# Side-chain replacements in a nanobody against a bacterial Aha1-like protein

The target is a bacterial Activator of Hsp90 ATPase homologue 1/2-like C-terminal domain-containing protein.

Target sequence: MAEHAARHQVCVRHTIGAPAAEVFDAWLDANLLAQWMKTRAFTHATAECDAREGGAFEIVMHAPDGAIHHSGQYLTIDRPHKLVFTWRSPATGQRDSLVTVEFFGHAGSTEVVVTHRQLPGQTYESHIDGWGDVLILLAQLLPH

Starting nanobody, numbered sequentially along its chain: EVQLVESGGGLVQAGGSLRLSCVASGITPLSPFLAWYRQPPGNERDWVATILGGEAFYADSVKGRFTVSRDNAKNTLYLQMNSLEPEDTATYYCWDANREIWGQGTLVTVSS

This is the structural model for those sequences.
């Protein structure tokens, strides 16, 4: 039995038709984050980030009847290969969790792999859906 | 009232080691999300290391030399600092990210 059973994490993949550095940078630019970091339940997002290791970020997803705050700290910024940050929101029960984003570049396209660990057990499917939504928007924002 | 208290700082020669400790006052346990920061003289506070859920993350400048750990039974956060360099001279602070509280700091001076 593997002690790292997937029950404590989710993994979402998406291929984006843009180079790895461009895709990576969209995770660290507050103006870009505001354009793609929202799930389909929300009309728009706002973001602030201090894009350095140890820096904080906040992303707020807005709907006509409310807003959901997401916050965290950047832990690893290994451009353009890997980003690690913490993630806290109502969907994590206001508990801190870990997100690893890996970027695998292939001839002008990038496979993005989001691994979200230390999640409360009941939230796995909603986080799969949420990451899927935002990665689709990121793919639509890029390429140009 | 919760206060964080750092200890273990002092004067050490380059190449030496120190272990810093951070404890919470009273019976309140430390949060799962803890970090060490440092403030070199005349500079801003810089991130050093974070521990969350038993996993540790380090700034590039300390990777391989510093180790963050926690002892839940003692309610204590540690920073083991090896191969110290003069550039590591700073006041070191622990940070409880969940409560958003800082310790008072402990001074580390590394002489050449």

Every structure and binding outcome here comes from computation rather than measurement.

## What happens with valine in place of Phe33 and lysine in place of Leu52?

This mutant is predicted to bind much more weakly than the starting nanobody, which remains the working design. Phe33 in CDR1 and Leu52 in CDR2 both rest against target Thr86 and Asp96, and Leu52 also meets target Leu98. The mutant cannot be placed reliably. Burying lysine's charge may be costly, though valine could contribute too.

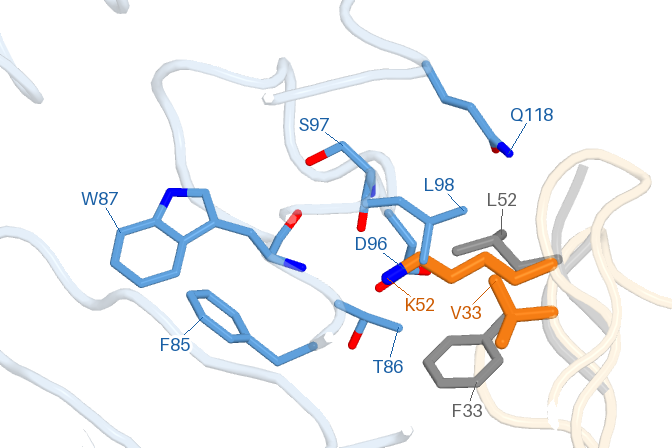
Lysine in place of Leu52 and valine in place of Phe33, overlaid on the earlier pose, with old side chains gray, new ones orange and target residues, including Thr86, Asp96 and Leu98, blue. Dashes in these pictures mark polar contacts in a single prediction; the description keeps to bonds found in a majority of the models.

## How about aspartate in place of Gly53 and glutamate in place of Asn98?

The prediction is much tighter binding, and both replacements enter the working design. In CDR3, Asn98 only grazes the target, whereas Glu98 hydrogen-bonds through its backbone to target Arg95. Asp53 finds no lasting partner. The pose shifts, moving binder Phe33 from target Gln73 and Thr86 to Ser97, Leu98 and Gln118. Neither replacement can be credited alone.

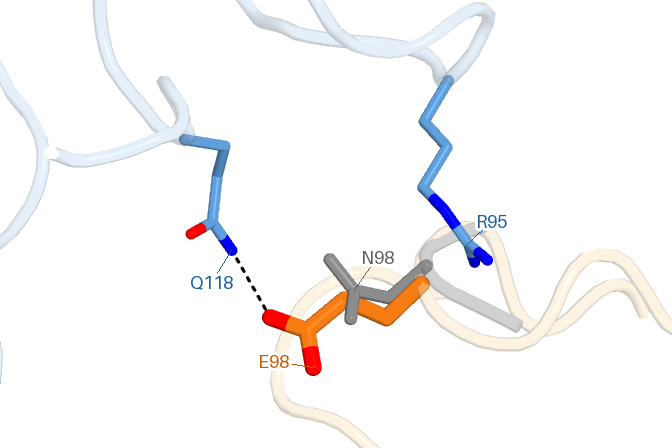
Glutamate in place of Asn98, with target Arg95 and Gln118 and the old binder overlaid on the new pose.

## What do histidine in place of Phe33 and serine in place of Phe57 do?

The nanobody is now predicted to bind far more weakly, with no dependable pose. Phe57 in CDR2 covers a hydrophobic patch formed by Leu75, Val84 and Leu98 on the target's strands. Small, polar serine probably leaves that patch exposed, while histidine brings extra polarity near target Leu98.

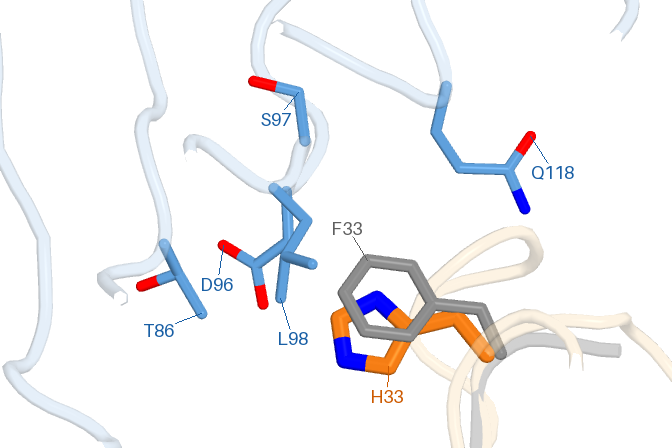
Histidine in place of Phe33, overlaid on the earlier pose near target Asp96, Ser97 and Leu98.

## What follows from proline in place of Thr50 and glycine in place of Glu100?

Predicted binding is much weaker, and the pose becomes uncertain. Thr50 in CDR2 normally touches target Leu75, and Glu100 in CDR3 forms a salt bridge with target Arg88. Glycine cannot supply that charge, and proline may distort the binder's strand.

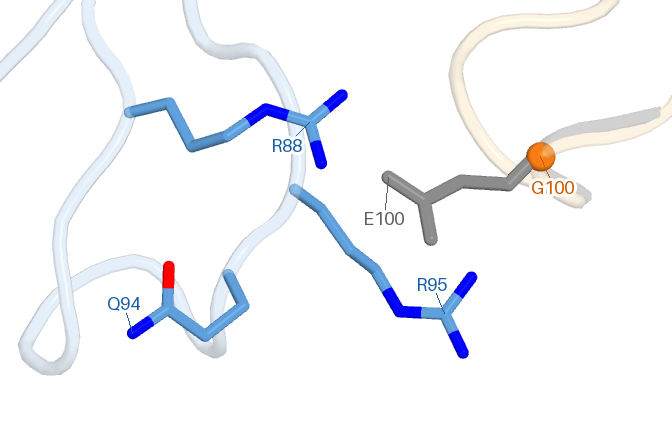
Glycine in place of Glu100, overlaid on the earlier pose beside target Arg88 and Arg95.

## How do proline in place of Phe33 and glutamate in place of Tyr58 fare?

This pair is predicted to bind much more weakly. Pro33 keeps target Asp96 but gives up Ser97, Leu98 and Gln118. Glu58, like the tyrosine before it, only brushes target Glu53. The pose also shifts, breaking salt bridges to target Lys82 and Glu53, so the cost may be spread across the interface.

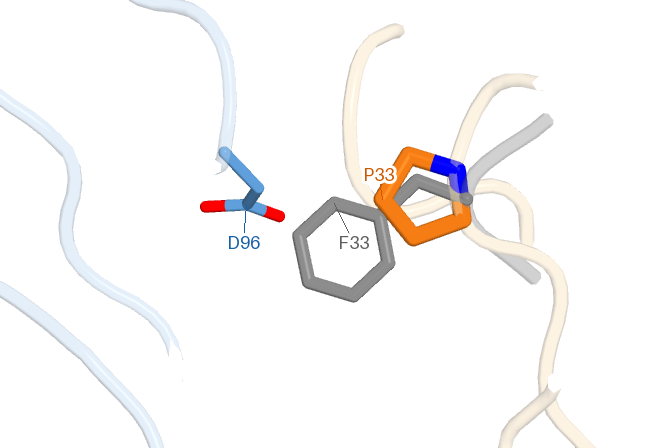
Proline in place of Phe33 near target Asp96, with the old binder overlaid on the new pose.

## What about phenylalanine in place of Thr50 and methionine in place of Phe57?

Binding is computed to be far weaker, and no trustworthy pose emerges. Both original residues lie against target Leu75. The replacements are hydrophobic, so shape may be the problem: a ring could crowd position 50, and flexible methionine lacks phenylalanine's flat face.

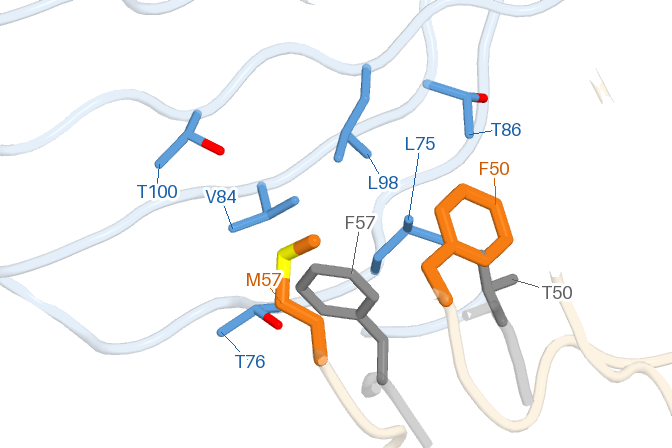
Methionine in place of Phe57 and phenylalanine in place of Thr50, near target Leu75, Val84 and Leu98.

## What comes of tyrosine in place of Thr50 and arginine in place of Leu52?

The mutant is expected to bind much more weakly. Thr50 sits against target Leu75, and Leu52 against target Leu98, Arg117 and Gln118. Tyrosine may be too bulky, and arginine may be repelled by target Arg117, but the model gives no reliable pose to check either idea.

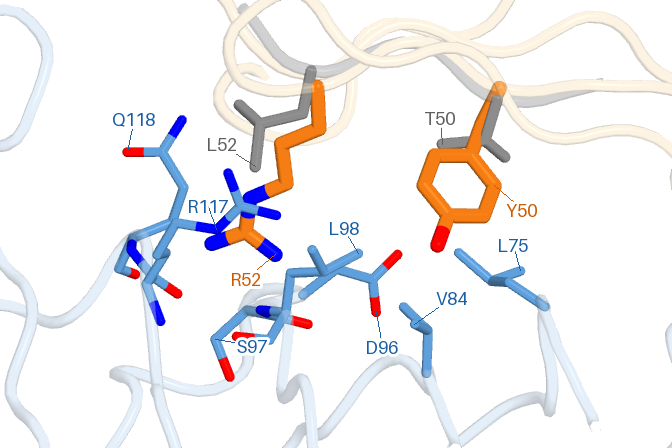
Arginine in place of Leu52 and tyrosine in place of Thr50, overlaid on the earlier pose near target Leu75, Leu98 and Arg117.

## What changes with isoleucine in place of Pro32 and phenylalanine in place of Leu52?

This mutant is predicted to bind more tightly and becomes the working design. Ile32 in CDR1 settles against target Gln118, which proline hardly reaches. Phe52 keeps target Leu98 and Gln118 and trades Arg117 for Thr86, Asp96 and Ser97. Binder Asp53 gains a salt bridge to target Arg117 and a hydrogen bond to Gln118. Together, the larger nonpolar side chains seem to fill the interface better.

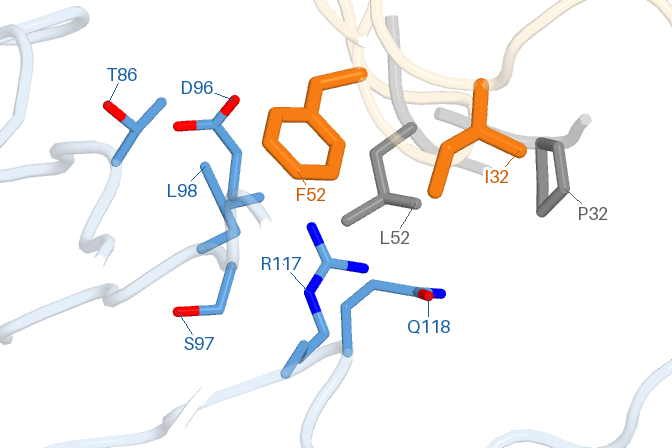
Phenylalanine in place of Leu52 and isoleucine in place of Pro32, with target Thr86, Asp96, Leu98 and Gln118.

## How about aspartate in place of Phe52 and isoleucine in place of Phe57?

Modelled binding weakens sharply, leaving no convincing pose. Aspartate removes a broadly packed ring and would put a negative charge near target Asp96. Branched isoleucine may also cover target Leu75 and Val84 less well than a flat ring does.

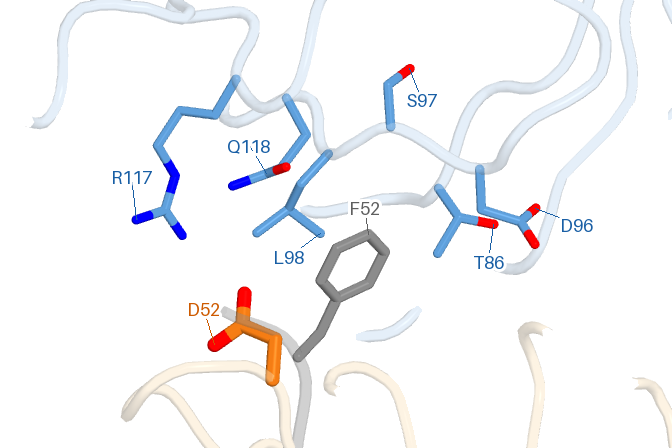
Aspartate in place of Phe52, overlaid on the earlier pose near target Asp96, Leu98 and Gln118.

## What do valine in place of Glu55 and tryptophan in place of Phe57 do?

Together they are predicted to make the nanobody bind much more weakly. Val55 in CDR2 forfeits glutamate's salt bridge to target Arg117. Trp57 keeps target Leu75 and Val84 and hydrogen-bonds to Thr76, but loses Leu98. The new bond apparently cannot offset the losses.

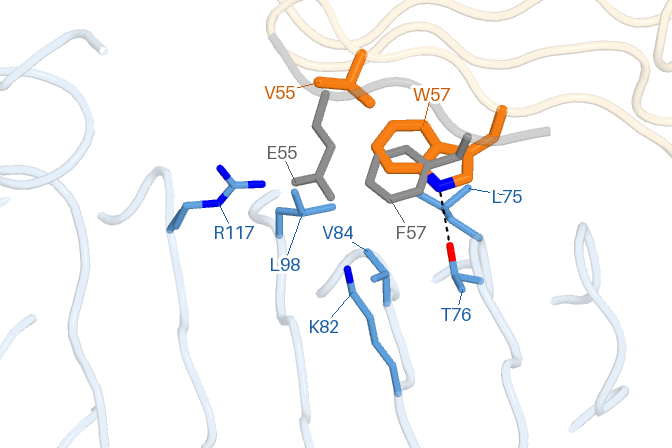
Tryptophan in place of Phe57 and valine in place of Glu55, with target Leu75, Thr76 and Arg117.

## What happens with tyrosine in place of Phe57 and lysine in place of Glu100?

Much weaker binding is predicted. Lys100 hydrogen-bonds to the backbone of target Gln94, but turns the salt bridge with target Arg88 into a meeting of positive charges, a plausible penalty. Tyr57 loses target Leu98, and binder Asp53 lets go of target Arg117 and Gln118.

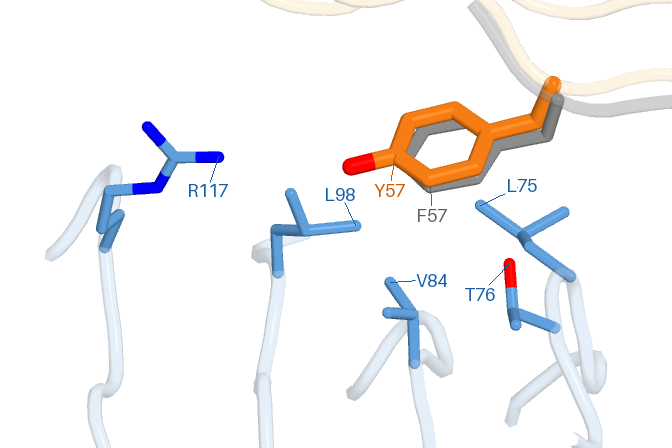
Tyrosine in place of Phe57, beside target Leu75, Val84 and Leu98.

## How do leucine in place of Phe33 and tyrosine in place of Phe57 fare?

This mutant is predicted to bind more weakly. Leu33 holds target Asp96 but loses Thr86, and Tyr57 again misses target Leu98. Binder Phe52 also exchanges target Thr86, Asp96 and Ser97 for Arg117, suggesting that the replacements disturb the fit of a neighbouring ring.

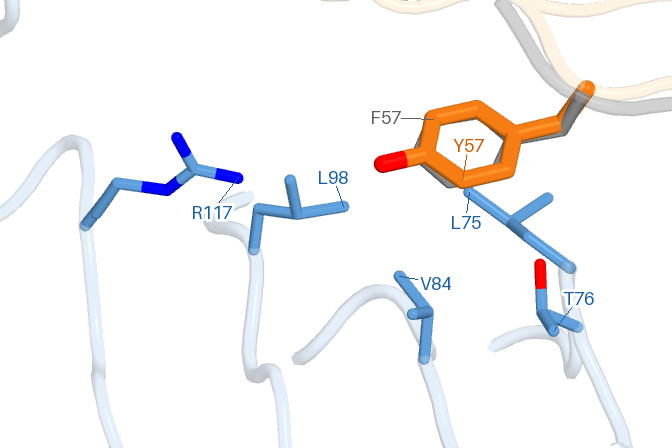
Tyrosine in place of Phe57, with target Leu75, Val84, Leu98 and Arg117.

## What about tryptophan in place of Phe57 and lysine in place of Ala59?

Computed binding is far weaker. Trp57 retains the whole hydrophobic patch and adds a hydrogen bond to target Thr76, while Lys59 in CDR2 loses only a faint contact with target Glu53. Binder Asp53 drops its salt bridge to target Arg117, but the contacts do not readily explain so large a decline.

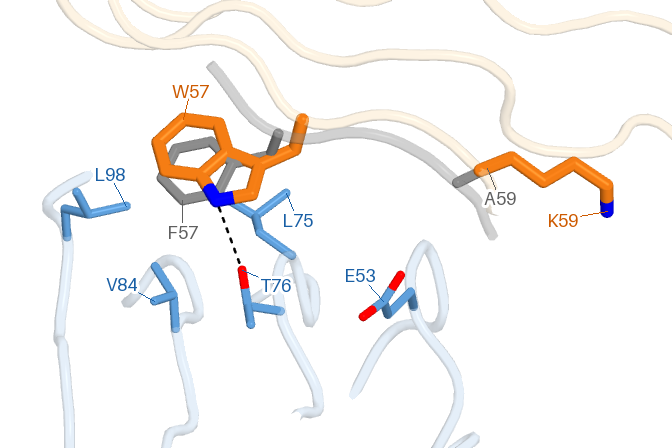
Tryptophan in place of Phe57 and lysine in place of Ala59, near target Glu53, Leu75 and Thr76.

## What follows from proline in place of Ile32 and tyrosine in place of Phe57?

The nanobody is expected to bind more weakly. Restoring proline gives up most of the contact with target Gln118, and Tyr57 keeps only target Leu75 and Val84. The pose shifts, drawing binder Phe33 and Phe52 off target Thr86. This fits a useful role for Ile32 without isolating it.

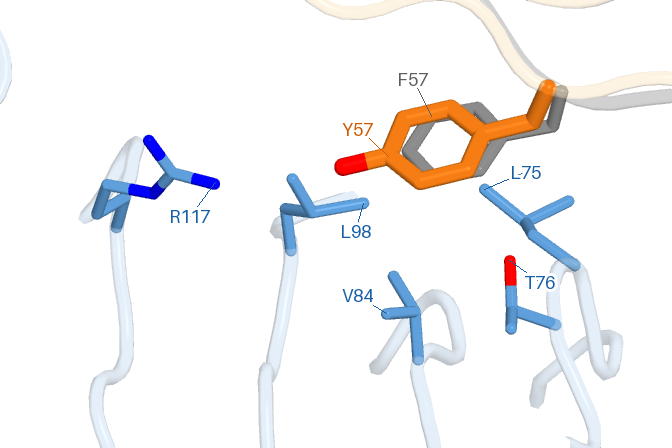
Tyrosine in place of Phe57, near target Leu75, Thr76 and Val84.

## What comes of tryptophan in place of Phe52 and glycine in place of Ala59?

Predicted binding falls steeply. Despite its size, Trp52 loses target Thr86 and Asp96 while keeping Ser97, Leu98 and Gln118. Gly59 makes no stable contact, and hydrogen bonds to target Gln73 and Gln118 disappear elsewhere. The larger ring may fit poorly, or glycine may loosen the backbone.

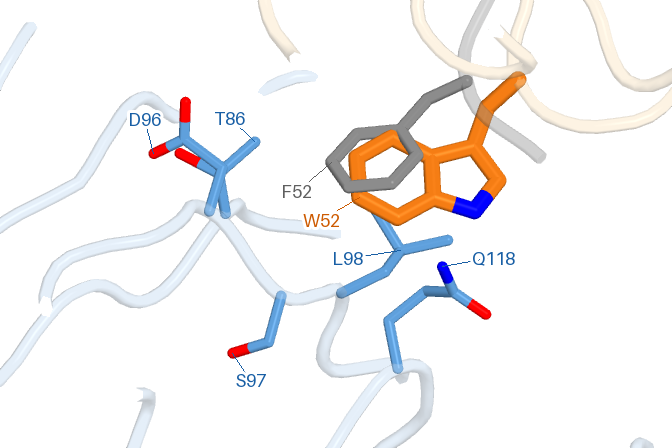
Tryptophan in place of Phe52, among target Thr86, Asp96, Leu98 and Gln118.

## What changes with tyrosine in place of Phe33 and methionine in place of Phe57?

The model has this mutant binding more weakly. Tyr33 preserves the contacts with target Thr86 and Asp96, while Met57 reaches target Leu75 and Val84 but not Leu98. Poorer coverage of that patch is one possible cause, though tyrosine's hydroxyl could carry its own cost.

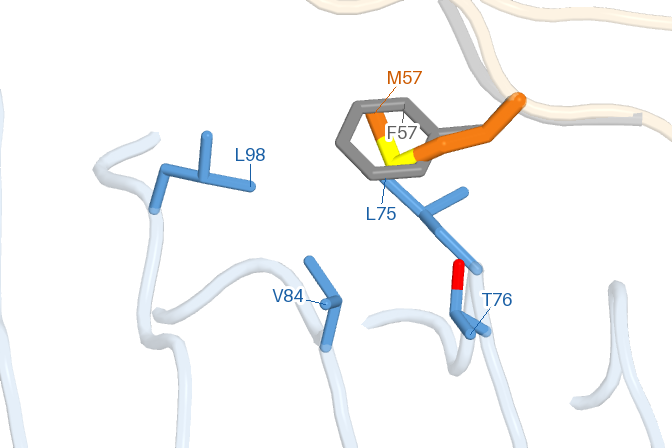
Methionine in place of Phe57, beside target Leu75, Val84 and Leu98.

## What do alanine in place of Phe33 and serine in place of Ala97 do?

The mutant is predicted to bind more tightly, and both replacements join the working design. Ala33 keeps target Asp96 but loses Thr86. In CDR3, binder Ser97 hydrogen-bonds to target Arg88 and Asp96, which alanine scarcely reaches.

Binder Glu98 gains a hydrogen bond to the backbone of target Asp96, and binder Thr50 gains one to target Gln73, although binder Asp53 loses its bonds. Removing the ring may let CDR3 settle against this polar surface, but the two replacements are not tested separately.

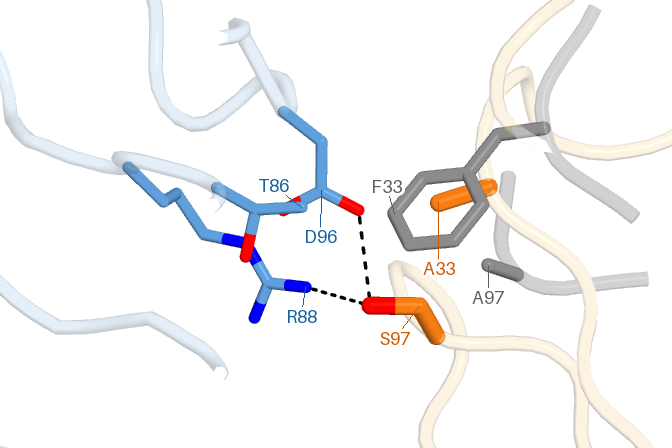
Serine in place of Ala97 and alanine in place of Phe33, with target Thr86, Arg88 and Asp96.

## How about threonine in place of both Ser97 and Glu98 in the binder?

Binding is predicted to be much weaker, so neither replacement is kept. Thr97 retains the backbone bond to target Arg88 but loses serine's side-chain hydrogen bonds, perhaps because its extra methyl group misdirects the hydroxyl. Thr98 hydrogen-bonds to target Asp96 but cannot reproduce glutamate's salt bridge with target Arg95.

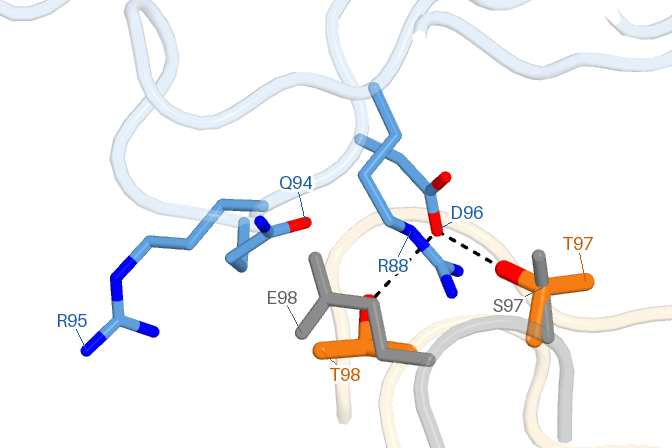
Threonine in place of binder Ser97 and Glu98, near target Arg88, Arg95 and Asp96.

## What does this target want from a binder?

The best design carries Ile32, Ala33, Phe52, Asp53, Ser97 and Glu98, and is predicted to bind much more tightly than the starting nanobody, in a confidently modelled pose.

Its sequence: EVQLVESGGGLVQAGGSLRLSCVASGITPLSIALAWYRQPPGNERDWVATIFDGEAFYADSVKGRFTVSRDNAKNTLYLQMNSLEPEDTATYYCWDSEREIWGQGTLVTVSS

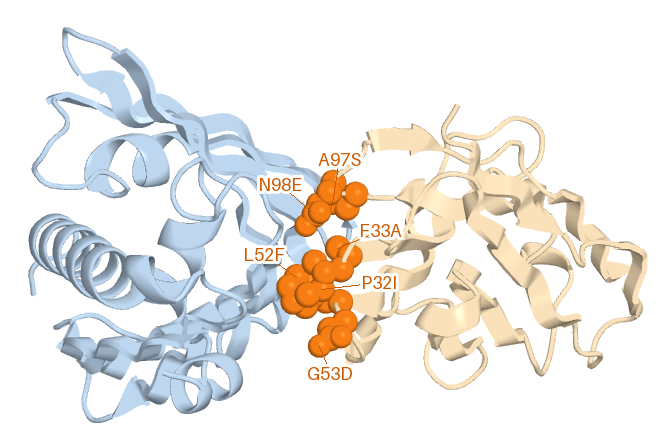
The whole final complex, with the target pale blue, the binder pale orange and side chains that differ from the start as orange spheres.

The predictions favor nonpolar packing by binder Phe57 on target Leu75 and Val84, by Phe52 across target Thr86 and Asp96 through Leu98, and by Ile32 against target Gln118. Binder position 33 can be small, at least alongside serine at 97.

Around that core, they favor a small hydroxyl side chain at binder position 97 to bond with target Arg88 and Asp96, and binder glutamates at 55, 98 and 100 to pair with target Arg117, Arg95 and Arg88, respectively.

Because the replacements come in pairs, individual blame is uncertain. Still, the predictions argue against charge or tryptophan at binder position 52, proline or aromatic rings at 50, and removing or reversing those glutamates' charges. They also favor keeping Phe57, since every mutant that replaces it is predicted to bind more weakly.